Q: A threonine in a loop of the target, a helix-turn-helix protein from Hyphomicrobiales, lies against two loops of a nanobody binder. Here are the sequences.

Target: MAGVNVVLGAQLKAARALAGWSQGDLAERSGVGRSTIRNFEAGQSTPQLANLQTLQRTLEAAGVEFTNGDAPGVRYLGPPRDTTA

Starting nanobody: QVQLQESGGGLVQAGGSLRLSCKASGILLSLYLTTWYRQAPGKERELVALIAKDGNAQTVDSVKGRFTISRDNVQNTVYLEMNNLKPEDTAVYYCNAGLQTSLLAYWGQGTQVTVSS

Structure prediction before any mutation:
Amino acid sequence: MAGVNVVLGAQLKAARALAGWSQGDLAERSGVGRSTIRNFEAGQSTPQLANLQTLQRTLEAAGVEFTNGDAPGVRYLGPPRDTTA
Amino acid sequence: QVQLQESGGGLVQAGGSLRLSCKASGILLSLYLTTWYRQAPGKERELVALIAKDGNAQTVDSVKGRFTISRDNVQNTVYLEMNNLKPEDTAVYYCNAGLQTSLLAYWGQGTQVTVSS
């Protein structure tokens, strides 16, 4: 299983900003409920790990990278390329 | 100043059990998302388990049924109970405490878990 790096609501909020998406845009693209996204970003709840993984993969497809080591955060890498080509 | 101190690691035979502790000072873990990560040599640090402020506890699929995360708010300590340990669980285990509404997070120094076959 690929690592889940987005565990803080602030990470998701920053990632949405890098992608240029509203909470509603992320909900539509990920299939995760808007209230789940809103509550997570507000610090009111932590979604199930499967939902966090889905949100992370959705934003990674838009070119965002999540980090959690000595420099926790998010950065924009640009749209992912086909690594097999 | 904030400190997280992990303890309880060690050498154990496959099938054995360990309980890791993450004791905090300078913050109340009841106000933070507390996460256990592990890092095996040559691998990326990976999420193992988390416990939210409200007590919602979750583990990743690879350790589901074997590991349990819990929090004792009186002792200001989060635990990782590890049962039926496998050599694949060998890693340094790190405790992390994060505020949900910021990128502020604290890390412990880690505790080594080694599972012999």
């Amino acid at each position: 299983m690929a690592g889940v790096n987005v565990v803080l609501g602030a990470q998701l909020k920053a990632a949405r900003a890098l992608a240029g998406w509203s909470q509603g845009d992320l909900a539509e693209r990920s299939g995760v409920g808007r209230s789940t996204i809103r509550n997570f970003e507000a610090g009111q709840s932590t979604p199930q790990l499967a939902n966090l993984q889905t949100l992370q993969r959705t934003l990674e497809a838009a070119g965002v990278e999540f980090t959690n080591g000595d420099a926790p955060g998010v950065r924009y890498l640009g749209p992912p390329r086909d690594t097999t080509a | 100043q904030v400190q997280l101190q992990e303890s309880g690691g060690g050498l154990v035979q496959a099938g054995g059990s360990l309980r890791l502790s993450c004791k905090a000072s300078g913050i109340l873990l009841s106000l933070y998302l507390t996460t256990w990560y592990r890092q095996a040599p040559g691998k990326e640090r990976e999420l193992v388990a988390l416990i939210a402020k409200d007590g919602n506890a979750q583990t990743v699929d690879s350790v589901k049924g074997r590991f349990t995360i819990s929090r004792d708010n009186v002792q200001n300590t989060v635990y990782l109970e590890m049962n039926n340990l496998k050599p694949e669980d060998t890693a340094v285990y790190y405790c992390n405490a994060g505020l949900q509404t910021s990128l502020l997070a604290y890390w412990g120094q880690g505790t080594q878990v080694t599972v012999s076959s």

How do they meet?

A: All structures and binding effects here are model predictions, untested by any assay. Numbering is sequential along each chain, not by an antibody scheme. The threonine is T46, in a target stretch from G43 to L49 that the binder's CDR2 follows. CDR3 reaches the target helix bearing G9, A10 and Q11, and CDR1 touches target V7.

Q: The start is the running best, and mutations are always in the binder. L33 in CDR1 rests on target V7, and L103 in CDR3 on target A10, Q11 and G73. How does L33F with L103K look for binding?

A: Very poor: predicted binding deteriorates sharply, and no reliable pose emerges. A bulky ring and a charge replace two packed leucines, and either could be responsible.

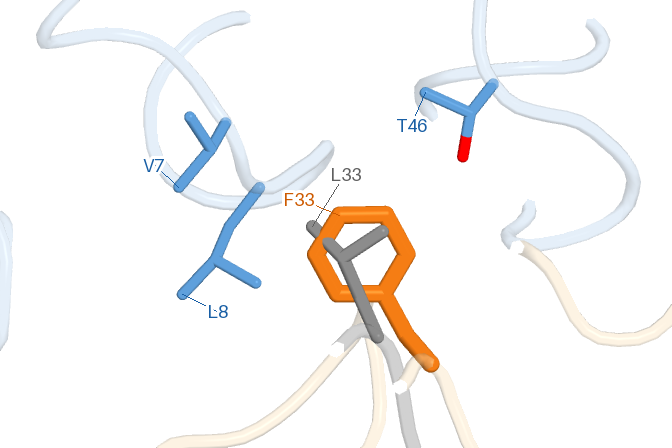
L33F near target V7, L8 and T46, with the old side chain gray, the new one orange and target residues blue. These views use one predicted model apiece and draw its polar contacts as dashes; the text counts only contacts that most of the models share.

Q: A52 in CDR2 grazes target T46, while A105 in CDR3 has no lasting contact. What do A52H and A105S do to the bound state?

A: It is stabilised in the model, making this the running best. H52 hydrogen bonds to the backbone of target G43 and S45 and packs against Q44 and S45, while binder K53 gives up its bond to G43. S105 only brushes target P72. The histidine's polar ring probably suits the exposed loop backbone, though the mutations are not separated.

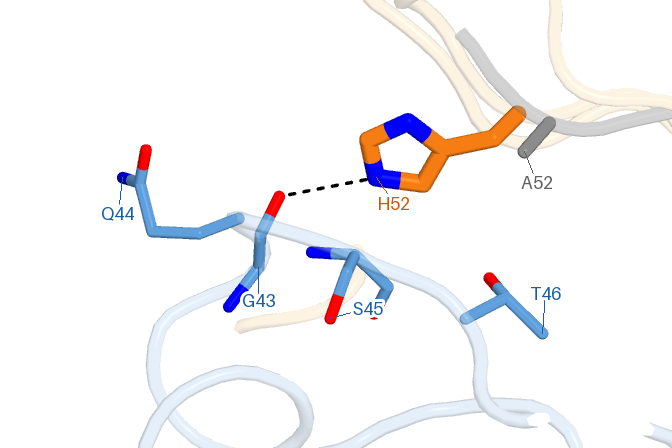
A52H beside target G43, Q44, S45 and T46.

Q: L33 lies on target V7, and G98 in CDR3 skims target L8. Would L33I with G98Q bind better or worse than the running best?

A: Far worse, by prediction, with no dependable pose. Isoleucine branches closer to the backbone than leucine, and glutamine needs room that glycine does not, so either may fit badly.

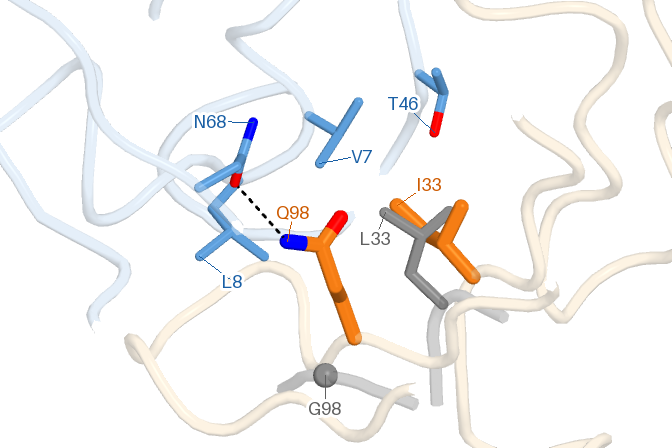
L33I and G98Q near target V7, L8, T46 and N68.

Q: Besides those two positions, take Q58 in CDR2, which bonds to the backbone of target P47 and L49 and packs on Q48 and L49. Do L33E, Q58H and G98Q make a weaker binder?

A: Yes, a much weaker one is predicted, and its placement is uncertain. Charge beside a valine, loss of the amide at 58 and crowding at 98 are all plausible causes.

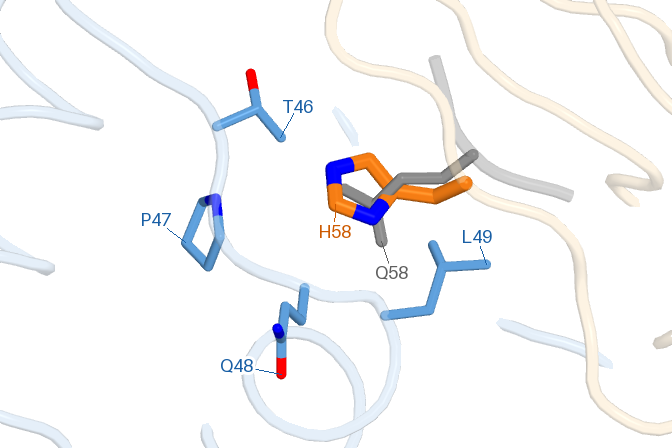
Q58H beside target T46, P47, Q48 and L49.

Q: In CDR3, Q100 pairs backbone to backbone with target G9 and A10 and lies against G43, and T101 touches target A42. With Q58 holding the target loop, how do Q58F, Q100T and T101I look?

A: Very poor, with computed binding falling steeply and no convincing pose. Phenylalanine cannot make glutamine's side-chain hydrogen bonds, and two new branched residues might distort CDR3.

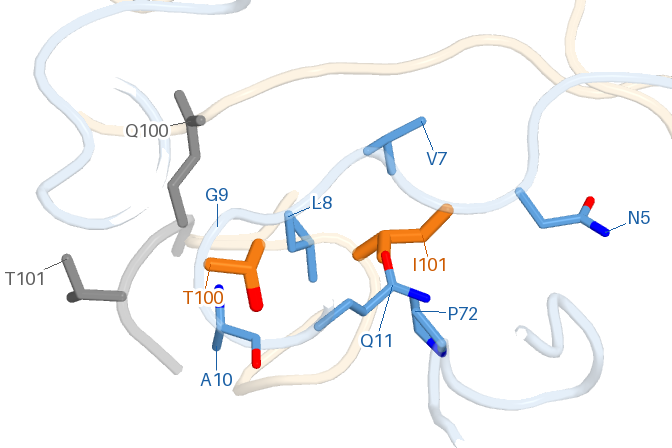
Q100T and T101I laid onto the earlier design's pose, near target V7, L8, G9, A10 and Q11.

Q: L50 in CDR2 packs against target T46, as L33 does against V7. How do L33V and L50S affect the bound state?

A: The model has it greatly destabilised and settles on no pose. Both side chains shrink, perhaps leaving gaps in the nonpolar packing.

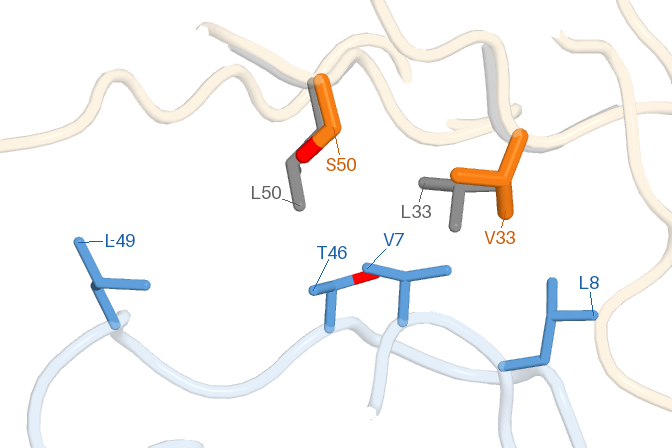
L33V and L50S near target V7, L8, T46 and L49.

Q: D54 in CDR2 just reaches target Q44, G98 skims L8, and L103 covers target A10 and Q11. Is a mutant with D54L, G98S and L103K worth ordering over the running best?

A: No, predicted binding drops. L54 still only grazes Q44, S98 packs on L8, and binder Q58 and Q100 gain bonds to the target backbone at T46 and S45, respectively. But K103 holds no steady contact, and that lost packing may outweigh the gains.

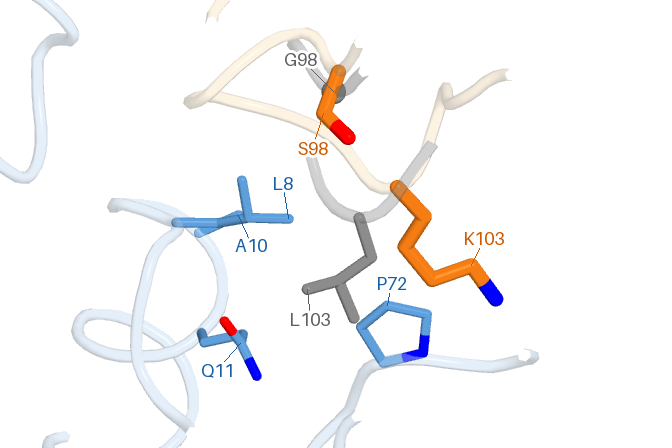
L103K and G98S near target L8, A10, Q11 and P72.

Q: Does L50Y alone, replacing the leucine on target T46, weaken the binder?

A: Yes, greatly, according to the model, which finds no trustworthy pose. This single mutation suggests that the space beside T46 cannot take a large, rigid ring.

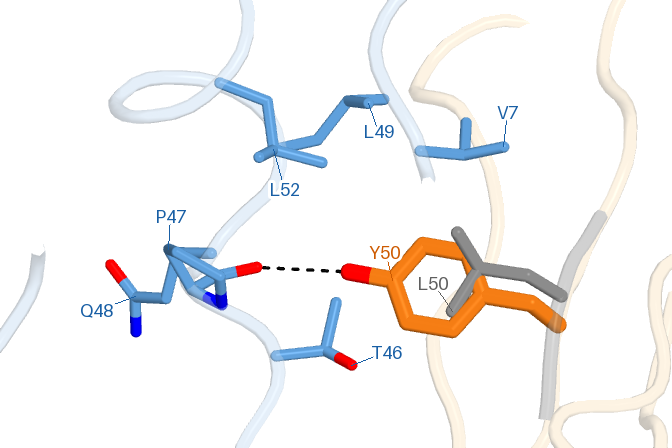
L50Y among target V7, T46, P47, Q48, L49 and L52.

Q: D54 and G98 lightly touch target Q44 and L8, while Q100 engages target G9, A10 and G43. How do D54I, G98Q and Q100Y look?

A: Very poor; predicted binding deteriorates badly and the pose is unresolved. Added bulk at 98 or 100 could prevent CDR3 from approaching the target's backbone.

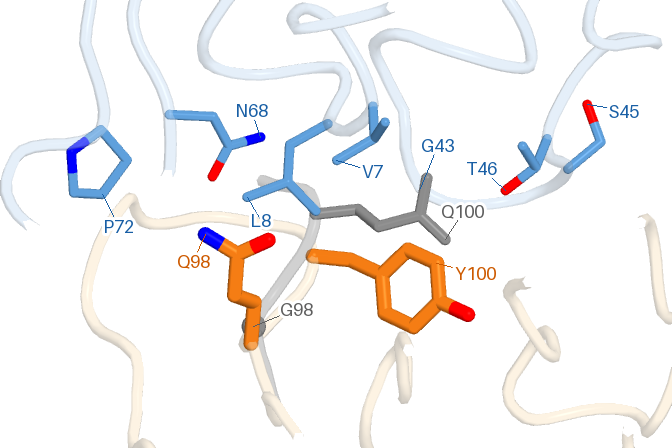
Q100Y and G98Q near target V7, L8, G43, S45 and T46.

Q: L28 in CDR1 makes no regular contact, D54 grazes target Q44, and L103 sits on target A10 and Q11. What is the impact of L28P, D54N and L103F on the bound state?

A: It is predicted to be stabilised, and all three carry into the running best. F103 keeps A10 and Q11 and adds target A14, P72 and G73, bridging helix and strand. P28 and N54 show no new contacts, so the ring covering these mostly small residues is the likeliest reason.

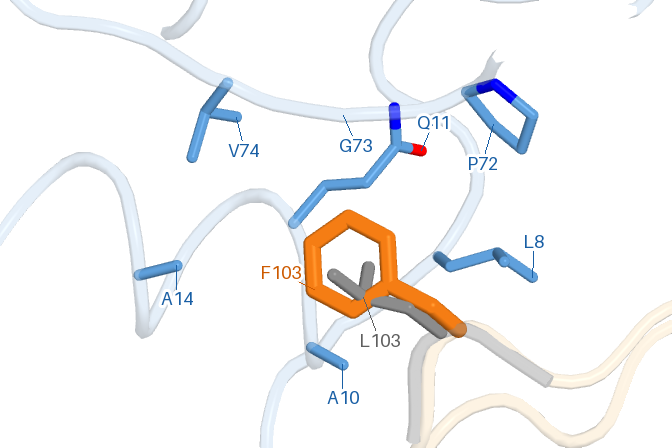
L103F against target A10, Q11, A14, P72, G73 and V74.

Q: H52 bonds to target G43 and S45. T59 in CDR2 brushes target L49, and S102 in CDR3 brushes L8 and A10. Would H52T, T59I and S102T bind better or worse?

A: Worse; expected binding drops. T52 merely grazes target T46, and the other two remain marginal. Binder K53 regains its bond to G43, while W107 loses packing on target G69. Threonine is probably too short to replace the histidine.

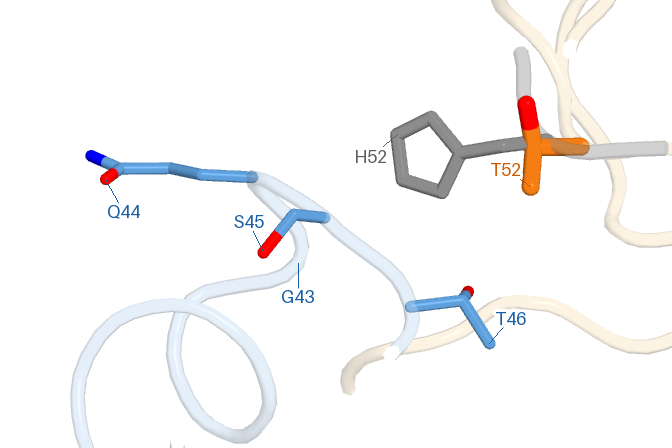
H52T beside target G43, Q44, S45 and T46.

Q: L33 touches target V7, Q100 bonds to target G9, A10 and T46, and F103 spans the helix and strand. Do L33V, Q100Y and F103R give a weaker binder?

A: Yes, far weaker in the prediction, without a credible pose. Three contact residues change together, so the cause cannot be assigned.

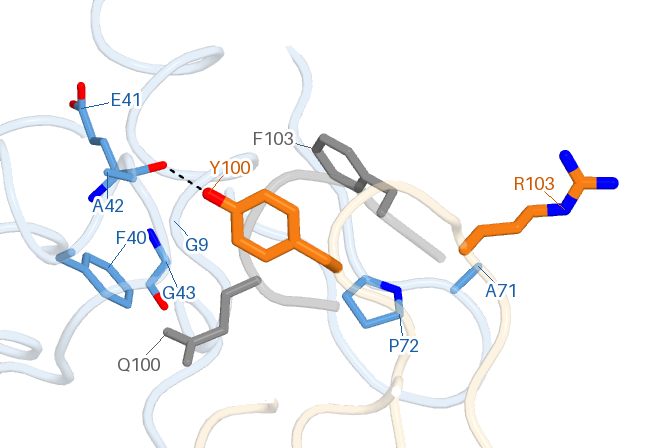
Q100Y and F103R near target G9, F40, E41, A42, G43 and P72.

Q: F103 covers target A10, Q11, A14, P72 and G73. How does F103E look by itself?

A: Poor, as modelled binding deteriorates. E103 retains only A10. Binder L33 gains packing on target L8, but W107 loses it on G69. A carboxylate seems ill suited to this largely nonpolar patch.

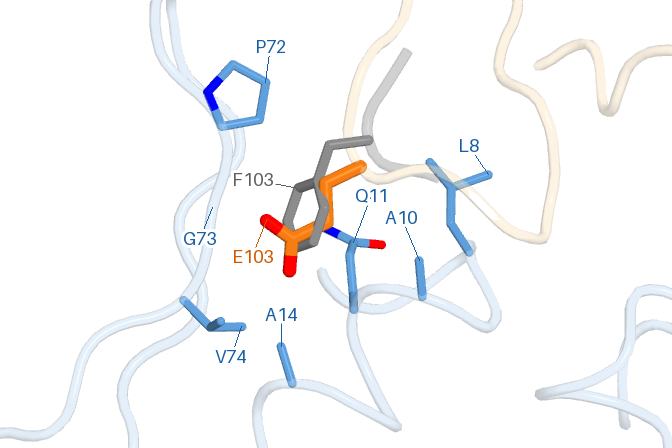
F103E near target A10, Q11, A14, P72 and G73.

Q: L99 in CDR3 has only a glancing contact with target L8. How does L99K affect the bound state?

A: It is essentially unaltered in the model, so the running best stands. K99 is just as peripheral, which probably explains why a charge is tolerated.

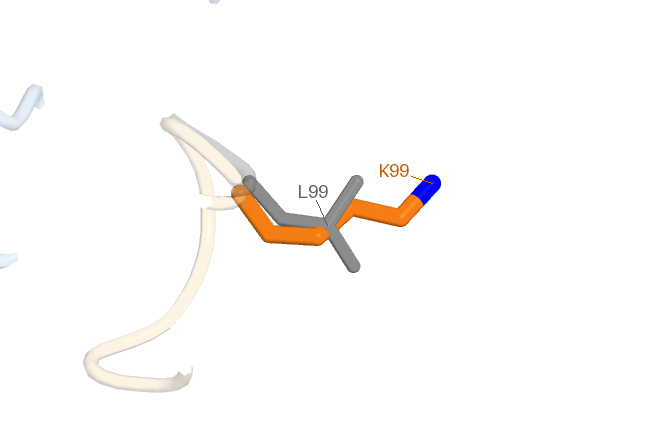
L99K, with no target residue close enough to be drawn.

Q: S102 lightly touches target L8 and A10. Would S102R bind better or worse than the running best?

A: Better; predicted binding improves, and it becomes the running best. R102 itself still hardly touches them. Elsewhere, binder E46, L50 and F103 gain packing on target A2, L49 and V74, respectively, while binder L47 loses target V4 and W107 loses packing on G69. The binder may settle differently, but arginine's own contacts do not explain the gain.

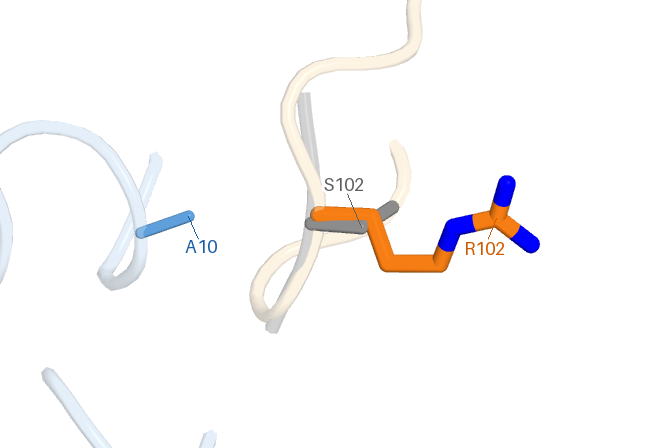
S102R beside target A10.

Q: In CDR3, L104 skims target L8 and P72, and S105 now packs on P72. Do L104A and S105N weaken binding?

A: Yes, the predicted loss is large. A104 loses touch with the target, though N105 stays on P72. Binder L50, F103 and W107 lose packing on target L49, V74 and D70, respectively. Such scattered losses suggest that one or both positions support the loop's shape.

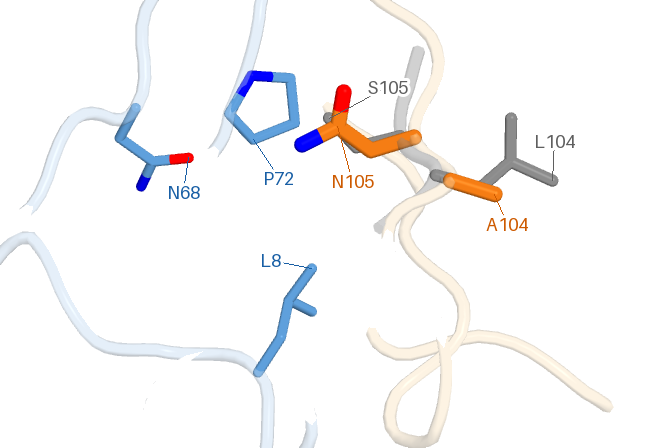
S105N and L104A near target L8, N68 and P72.

Q: H52 grips target G43 through T46, and F103 reaches from target A10 to V74. How does reverting both, with H52A and F103L, look?

A: Poor, with computed binding deteriorating. A52 only grazes T46, and L103 keeps just A10, Q11 and P72. Binder K53 recovers its bond to G43, but N54 loses one to the backbone of target Q44, and E46 leaves target A2. The two rings appear valuable, though their shares are unknown.

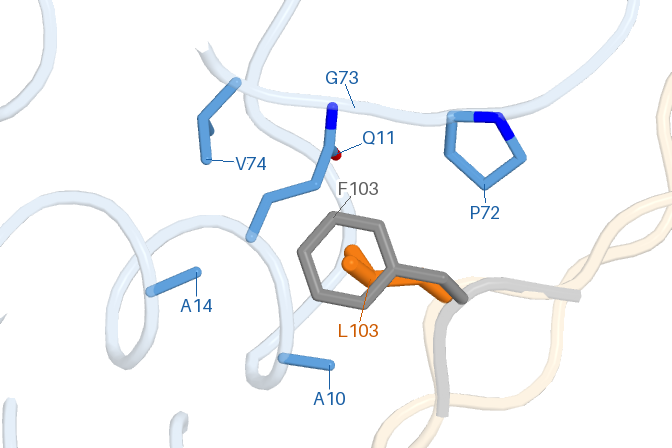
F103L near target A10, Q11, A14, P72, G73 and V74.

Q: H52 bonds to target G43 and S45, G98 skims target L8, and S105 meets target P72. What do H52Y, G98K and S105R do to the bound state?

A: It is severely destabilised in the prediction, with no clear pose. All three side chains grow, so crowding is plausible, and tyrosine also lacks histidine's ring nitrogens.

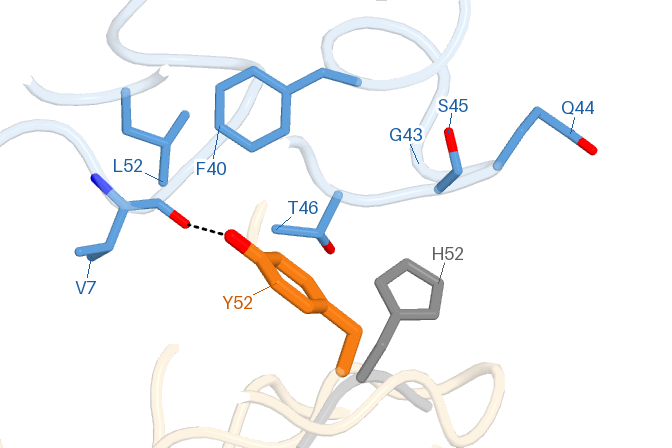
H52Y near target F40, G43, Q44, S45 and T46.

Q: L29 in CDR1 has no persistent target contact. Would L29F bind better or worse?

A: Neither; predicted binding is about the same, and the running best stays. F29 also remains off the interface.

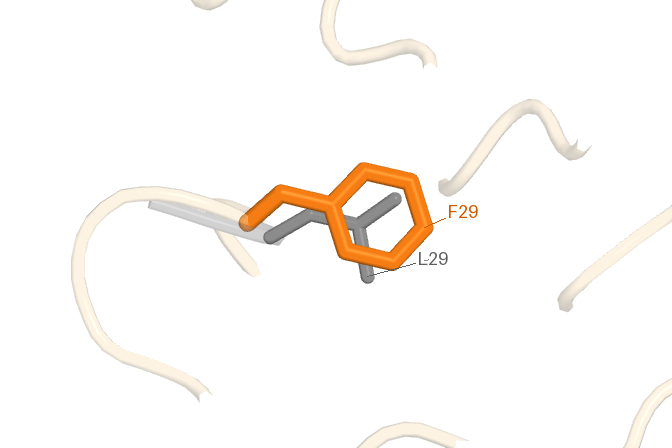
L29F, with no target residue near enough to be drawn.

Q: Which design is best overall?

A: The one carrying L28P, A52H, D54N, S102R, L103F and A105S. It is predicted to bind far better than the start, with a confidently modelled interface.

Final nanobody: QVQLQESGGGLVQAGGSLRLSCKASGIPLSLYLTTWYRQAPGKERELVALIHKNGNAQTVDSVKGRFTISRDNVQNTVYLEMNNLKPEDTAVYYCNAGLQTRFLSYWGQGTQVTVSS

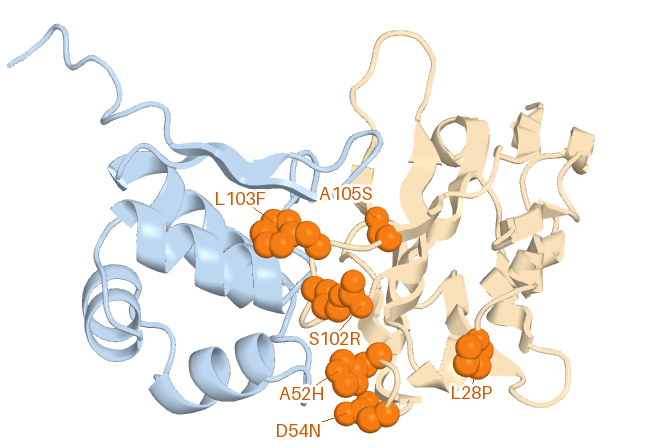
The final complex, with the target pale blue, the binder pale orange and side chains that differ from the start as orange spheres.

Q: What does this target want from a binder?

A: The predictions favor polar side chains that reach the backbone of its G43 to L49 stretch, as binder H52, N54 and Q58 do. They favor leucine at binder 50 against target T46 and L49, and phenylalanine at 103 across the target's helix and strand. Binder Q100 ties the helix backbone to T46, framework Y37 and W107 hydrogen bond to target N68 and G69, and arginine at 102 helps for unclear reasons.

They disfavor tyrosine at 50 and charge at 103. Replacing L33, Q58 or Q100, putting a long side chain at 98, or altering L104 and S105 together also fares badly, though only combined mutations show this. Peripheral positions 29 and 99 tolerate the changes tried.